Student: The target is a DNA-binding protein from Bacteria candidate phyla.

Target sequence: MKPPRHAVRSLAPRILVAAALMVLSGCQGATPIKTLLDNPGQFDGKTVRIAGNVTSSVGVFGTGAYQVDDGTGTLIVVSKEGGAPREGAQVAVKGVFRAAFTFKTETAAVLLESERTTR

Starting nanobody binder, numbered sequentially: QVQLQESGGGLVQAGGSLRLSCKASGITLSRYNTTWYRQAPGKERELVALIWSNGNTFTVDSVKGRFTISRDNVQNTVYLEMNNLKPEDTAVYYCNAQRRRTDEDYWGQGTQVTVSS

The predicted pose of the binder on its target:
């Protein structure tokens, strides 16, 4: 009845609550965007987590890009398959951080999304 | 009526340069997020570069340092300057303007870029 998937979690209520609290708190596993932008060499190529509000987004054919503002800074997130969340959504995002390049480009630092939770 | 018209495509030798233009009518591009996508034969359409309504830009890693997106608000045109072109850049390039708050999504018909080796 209530899907067999949840049944694999005999300790799931506790684990699920702990995971939900981590997601709802957002900040316990999340790195502030300012920290990433202030330390680009340290985080370039590393998997990180951020959490914040989506301030702008574009998306088509399952791909998309969106900006996340966590109160300390903003970071562009690129999604290849999950599309982009709506503007105004609260998200927690896991992905690979790529530092900004200073060559003639205007490209800011970016997070290449691997997982997203939207509220 | 809203129209996005791409131009500037063509045939170019590897290492060459092209500038694509996306001229809009019926909307003011500075109020939209504008994106260049490309689609090579037999492949899925992929994001290449975008310029947000506020003017901030992004380009994907595969073209970073070679492609630059910009917007001219007087001409209501978004550009993609493409330098050091490679055969892998061969594709139809599409301009897209979105404002998701209002569910607006506009596409041009595309312009062909062919880079010969």
């Amino acid at each position: 009845m209530k899907p067999p998937r949840h049944a694999v979690r005999s300790l799931a209520p506790r684990i699920l609550v702990a995971a939900a609290l981590m997601v709802l708190s957002g900040c316990q596993g999340a790195t502030p965007i300012k920290t990433l932008l202030d330390n680009p060499g340290q985080f370039d190529g590393k998997t990180v987590r951020i959490a914040g509000n989506v301030t702008s987004s574009v998306g088509v054919f399952g791909t998309g890009a969106y900006q996340v503002d966590d109160g300390t800074g903003t970071l562009i997130v690129v999604s290849k398959e999950g599309g982009a969340p709506r503007e105004g959504a609260q998200v927690a995002v896991k992905g690979v951080f790529r530092a900004a390049f200073t060559f003639k480009t205007e490209t800011a630092a970016v997070l290449l999304e691997s997982e997203r939770t939207t509220r | 009526q809203v129209q996005l018209q791409e131009s500037g495509g063509g045939l170019v030798q590897a290492g060459g340069s092209l500038r694509l233009s996306c001229k809009a009518s019926g909307i003011t591009l500075s109020r939209y997020n504008t994106t260049w996508y490309r689609q090579a034969p037999g492949k899925e359409r992929e994001l290449v570069a975008l310029i947000w309504s506020n003017g901030n830009t992004f380009t994907v890693d595969s073209v970073k340092g070679r492609f630059t997106i910009s917007r001219d608000n007087v001409q209501n045109t978004v550009y993609l300057e493409m330098n050091n072109l490679k055969p892998e850049d061969t594709a139809v390039y599409y301009c897209n303007a979105q404002r998701r708050r209002t569910d607006e999504d506009y596409w041009g018909q595309g312009t062909q870029v062919t880079v010969s080796s």

Tutor: All structures and binding effects here are computed estimates that await experimental confirmation.

Student: The first step is N33G+L50F+N54Y+R100L. Binder Asn33 and Arg100 both hydrogen-bond to target Ser57 and pack against Val58, and Arg100 also holds Ala84. Leu50 and Asn54 only graze the target. True or false: binding changes very little.

Tutor: False; predicted binding deteriorates, and no reliable pose emerges. Losing two hydrogen-bonding side chains may contribute, but the four edits can't be separated. We keep the starting design.

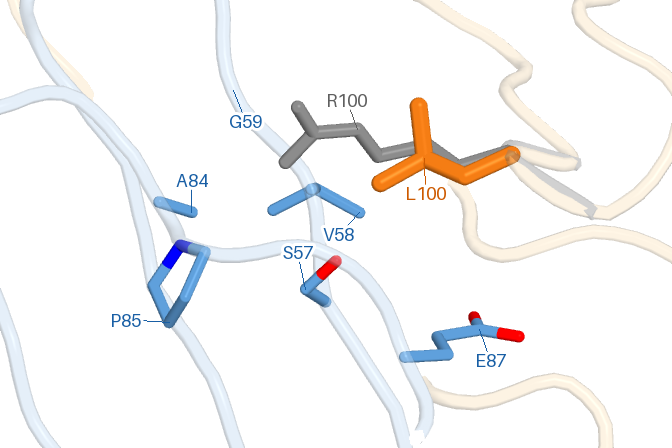
R100L overlaid on the earlier pose near target Ser57, Val58 and Ala84, with the old side chain gray, the new one orange and target residues blue. Throughout, dashed lines are the polar contacts of just the one model drawn; the discussion ignores those that don't recur across predictions.

Student: Next is L29F+W52F+T57I. In the binder's CDR2 loop, Trp52 lies against target Ser56, Ser57, Ala65, Tyr66 and Gln67, while Thr57 brushes Ile76 and Glu106. Leu29 has no steady contact. What would you anticipate?

Tutor: A large predicted improvement, making this the best design so far. Phe52 trades target Ser57 for Ile76, and binder Asn54 and Asn56 gain hydrogen bonds to Gln67. Ile57 touches only lightly, and Phe29 has no steady contact. The smaller ring may let the loop settle better, though this step alone can't assign credit.

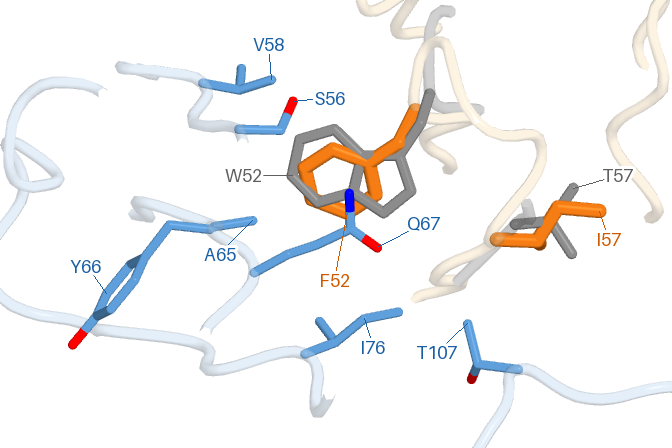
W52F and T57I with target Ser56, Ala65, Tyr66, Gln67, Ile76 and Thr107.

Student: Binder Asn54 now bonds to target Gln67. In CDR3, Arg101 grazes target Glu87 and Asp103 forms a salt bridge with Arg86. Identify the impact of N54R+R101P+D103G.

Tutor: Predicted binding strength drops sharply, with no dependable pose. Removing polar partners could hurt, as could reshaping CDR3 with proline and glycine.

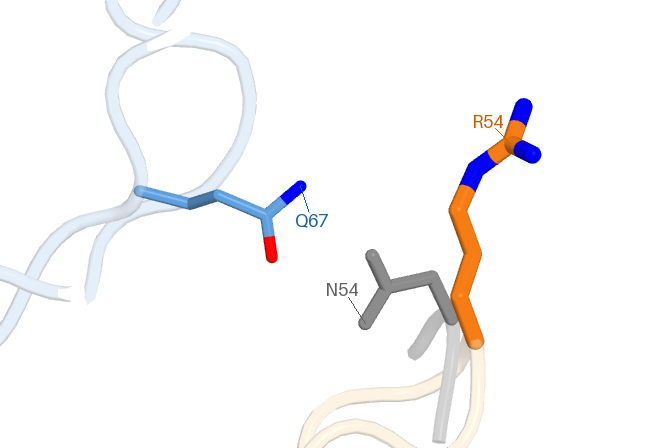
N54R beside target Gln67.

Student: Binder Phe52 sits against target Ser56, Ala65, Tyr66, Gln67 and Ile76. Is the F52L version better than the best design so far?

Tutor: No, it's predicted to be a much poorer binder, and it has no convincing placement. Leucine is hydrophobic too, but probably can't cover this patch as a flat ring does.

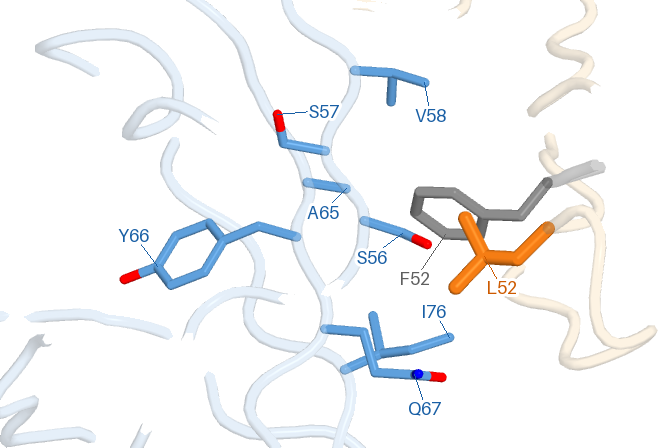
F52L among target Ser56, Ala65, Tyr66, Gln67 and Ile76.

Student: F52W restores the original residue on that same patch. True or false: binding changes very little.

Tutor: False; computed binding deteriorates greatly. Trp52 regains target Ser57 but loses Ile76. Despite some new packing nearby, both hydrogen bonds to Gln67 disappear, as does binder Asp61's salt bridge with target Arg98. The larger ring seems to displace its neighbors. This isolated reversal suggests that W52F mattered in the earlier gain.

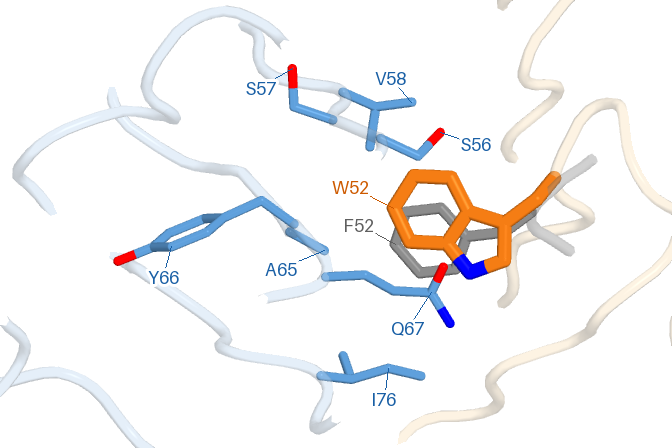
F52W with target Ser56, Ser57, Ala65, Tyr66, Gln67 and Ile76.

Student: Binder Ser53 has no steady contact, Ile57 skims target Ile76, Thr107 and Ala108, and Gln98 packs on Val58 and bonds to Gly59's backbone. What would you expect from S53Y+I57Y+Q98E?

Tutor: A steep predicted decline. Tyr53 reaches target Ser56, and Tyr57 packs against Glu106 and Thr107 and bonds to Glu106's backbone. Glu98, however, barely meets Val58 and Gly59. Unlike glutamine, it normally can't donate a hydrogen bond, which may contribute. Added contacts needn't mean a better fit.

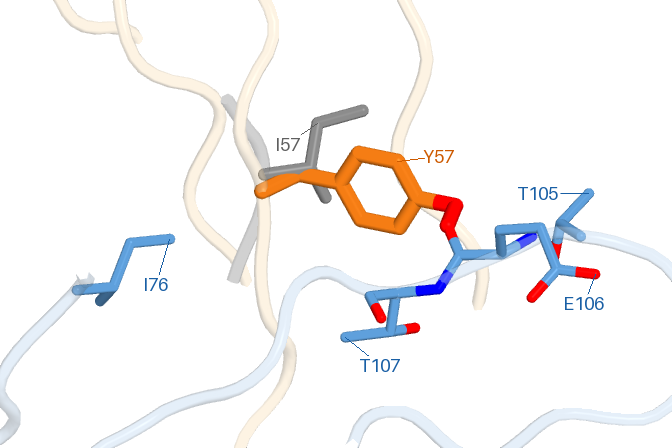
I57Y near target Ile76, Glu106 and Thr107.

Student: Binder Arg100 rests against target Ser57, Val58 and Ala84, bonding to Ala84's backbone. Identify the impact of R100P.

Tutor: Modelled binding strength decreases greatly. Pro100 just brushes target Ser56 and Glu87. Proline lacks arginine's reach and hydrogen-bond donors and constrains the loop, any of which could explain the loss.

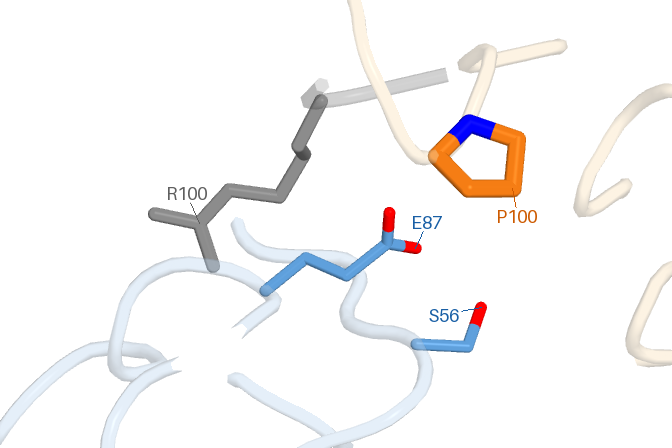
R100P near target Ser56 and Glu87, with the old binder overlaid on the new pose.

Student: Binder Asn56 hydrogen-bonds to target Gln67. Is the N56M version a better binder?

Tutor: Yes, it's predicted to be better, and it becomes the best design so far. Met56 gives up the bond and packs against target Thr74 and Ile76. Covering their nonpolar surface is probably worth more, especially as binder Asn54 still partners Gln67.

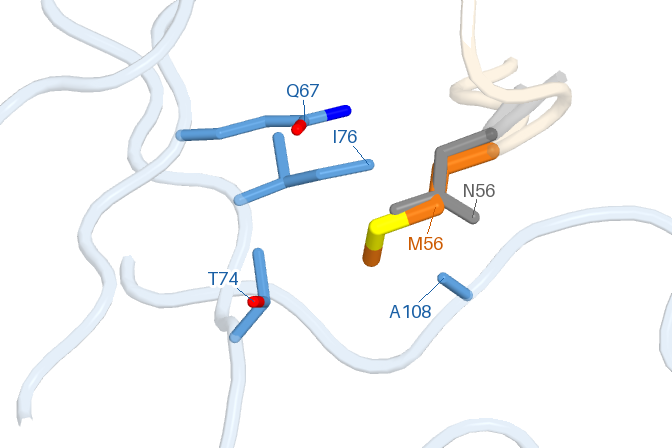
N56M with target Gln67, Thr74 and Ile76.

Student: Binder Leu50 packs on target Val58, Phe52 covers the patch around Tyr66, and Phe58 lies on Ile76, Val78 and Val110. True or false: L50I+F52G+F58N changes binding very little.

Tutor: False; predicted binding deteriorates severely, with no reliable pose. Removing both rings probably strips away much of the hydrophobic interface, though each edit's share is unknown.

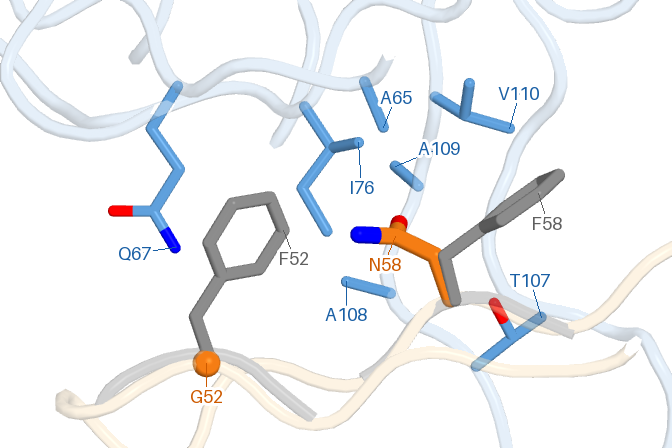
F58N and F52G overlaid on the earlier pose near target Ala65, Gln67, Ile76 and Val110.

Student: Binder Asn54 still bonds to target Gln67. What would you anticipate from N54D?

Tutor: Essentially no predicted change, so we keep Asn54. Asp54 preserves the bond, presumably by accepting it from glutamine's amide. Binder Leu50 and Met56 lose their packing on target Val58 and Thr74, respectively, at no evident cost.

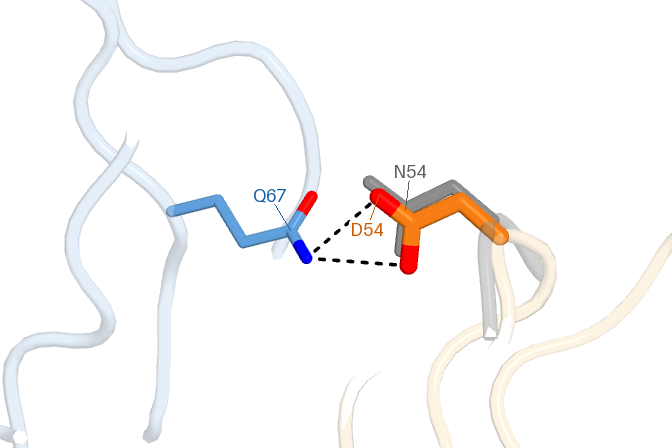
N54D beside target Gln67.

Student: In CDR1, binder Asn33 bonds to target Ser56 and Ser57's backbone and packs on Val58. Identify the impact of N33G alone.

Tutor: Predicted binding strength falls a long way. Gly33 keeps only a faint touch on target Val58. CDR3 gains bonds to Gly59 and Glu87, but binder Ile57 loses its backbone bond to target Ala108, and Asp61 its salt bridge. Asn33's small amide appears to anchor the binder on this strand.

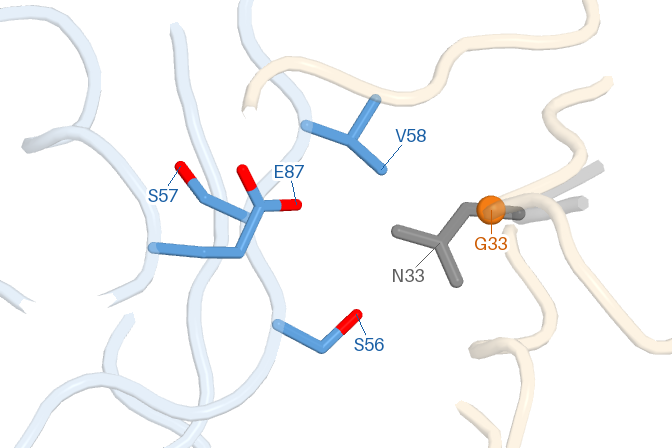
N33G with target Ser56, Ser57 and Val58.

Student: Consider L50V+F52D+F58S+N96S. Binder Leu50, Phe52 and Phe58 pack around target Val58, Tyr66 and Val78, respectively, and Asn96 grazes Val60. Is this version better?

Tutor: No, it's expected to bind far more poorly, and no credible pose appears. Small polar side chains are probably poor substitutes for rings on this largely nonpolar surface, although the edits are confounded.

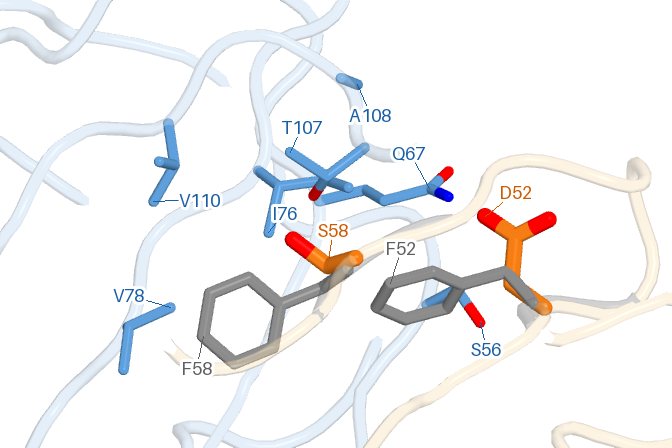
F52D and F58S overlaid on the earlier pose near target Gln67, Ile76, Val78 and Val110.

Student: F52E+N96Y+D103K replaces the binder's ring beside target Tyr66, plus residues that lightly touch Val60 and Arg86. True or false: binding changes very little.

Tutor: False; predicted binding deteriorates heavily, without a trustworthy pose. Glu52 might bury an unpaired charge, and Lys103 could repel target Arg86, but neither is isolated here.

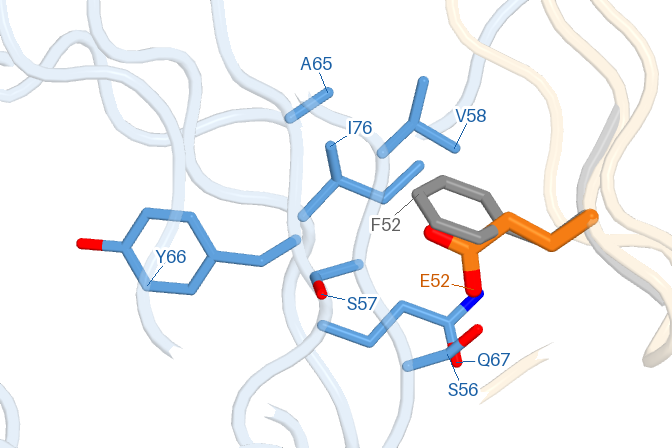
F52E overlaid on the earlier pose among target Ser56, Ala65, Tyr66, Gln67 and Ile76.

Student: F52Y adds a hydroxyl to the binder's ring that contacts target Ser56, Ala65, Tyr66, Gln67 and Ile76. What would you anticipate?

Tutor: A large predicted decline, with no settled pose. The hydroxyl may lack room or a bonding partner. Taken with leucine and tryptophan, this suggests a site closely matched to phenylalanine's shape.

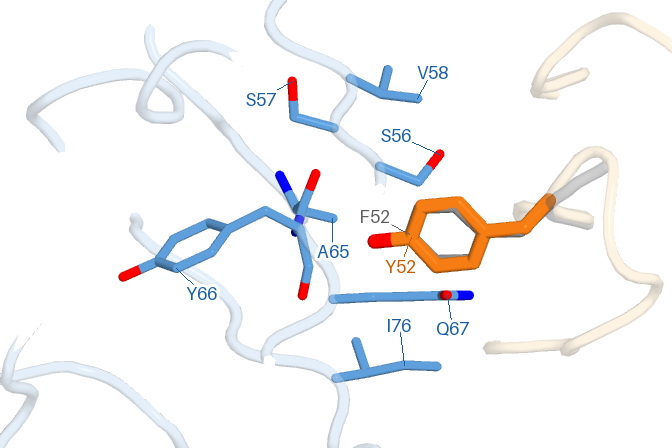
F52Y overlaid on the earlier pose with target Ser56, Ala65, Tyr66, Gln67 and Ile76.

Student: Binder Asn54 bonds to target Gln67, and Phe58 packs on Ile76, Val78 and Val110. Thr59 makes a backbone bond to Thr107, while Gln98 holds Val58 and Gly59. Identify the impact of N54D+F58Y+T59V+Q98S.

Tutor: Predicted binding strength increases, giving a new best design so far. Asp54 retains target Gln67, and Tyr58 stays on Val78 and Val110. Val59 keeps the backbone bond and adds packing on Thr107, while Ser98 barely reaches Val58. Binder Arg100 and Arg101 gain backbone bonds with target Pro85 and Glu87, though framework packing on Val60 and Phe61 is lost. The gains may outweigh the losses, but no single edit earns the credit, and N54D alone was neutral.

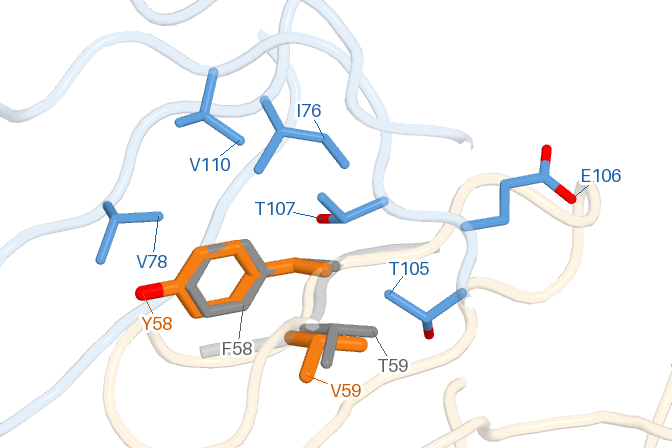
F58Y and T59V with target Ile76, Val78, Thr107 and Val110.

Student: Binder Asn33 holds target Ser56 and Val58, and Val59 holds Thr107. Arg100 bonds to Ser57, Ala84 and Pro85, and Arg101 forms a salt bridge with Glu87. Is the N33Y+V59I+R100Q+R101K version better?

Tutor: No, it's predicted to be far poorer, with no reliable placement. Tyr33 may crowd the strand, and glutamine and lysine may not reproduce the arginines' hydrogen bonds, but the cause remains unresolved.

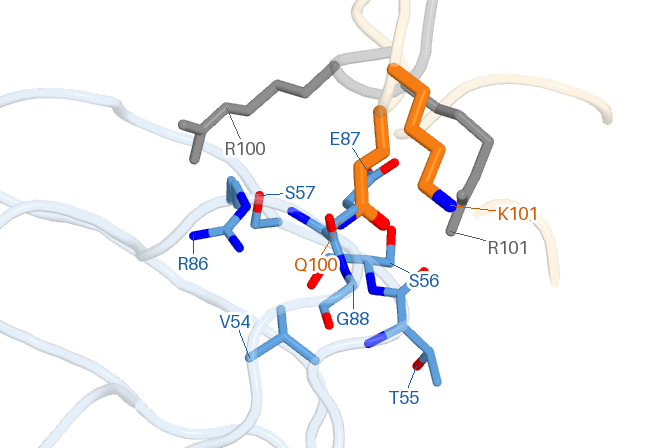
R100Q and R101K overlaid on the earlier pose near target Ser57, Arg86 and Glu87.

Student: Which design comes out best overall?

Tutor: The one carrying L29F+W52F+N54D+N56M+T57I+F58Y+T59V+Q98S. It is predicted to bind far better than the start, with a confidently modelled interface.

Its sequence is: QVQLQESGGGLVQAGGSLRLSCKASGITFSRYNTTWYRQAPGKERELVALIFSDGMIYVVDSVKGRFTISRDNVQNTVYLEMNNLKPEDTAVYYCNASRRRTDEDYWGQGTQVTVSS

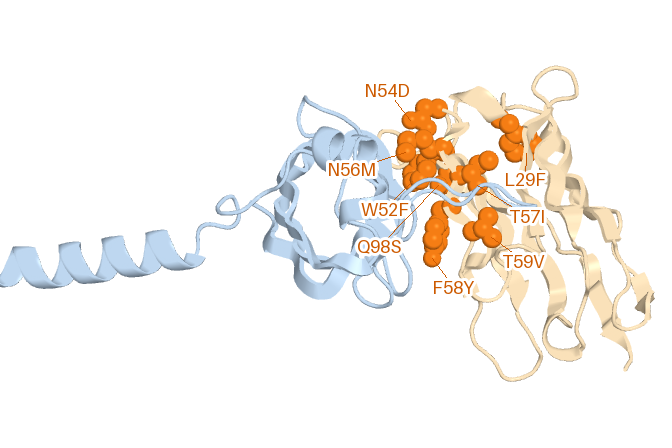
The whole final complex, with the target pale blue, the binder pale orange and side chains that differ from the start as orange spheres.

Student: What does this target want from a binder?

Tutor: The predictions favor a closely fitted hydrophobic center in CDR2. Binder position 52 needs phenylalanine against target Ala65, Tyr66, Gln67 and Ile76. Methionine at 56 suits Ile76, and an aromatic ring at 58 covers Val78 and Val110. Binder Ile57 and Val59 add packing and backbone bonds along target Glu106 to Ala108.

Around that center, they favor polar anchors on the binder: asparagine at 33 for target Ser56, asparagine or aspartate at 54 for Gln67, and arginine at 100 for Ser57 and the backbone of Ala84 and Pro85. Binder Arg101 and Asp61 pair with target Glu87 and Arg98, though neither is tested alone.

They argue against replacing Phe52, even with leucine, tyrosine or tryptophan, and against glycine at 33 or proline at 100. Less certainly, since the edits come in groups, they disfavor a charge at 52 and small polar residues at 58.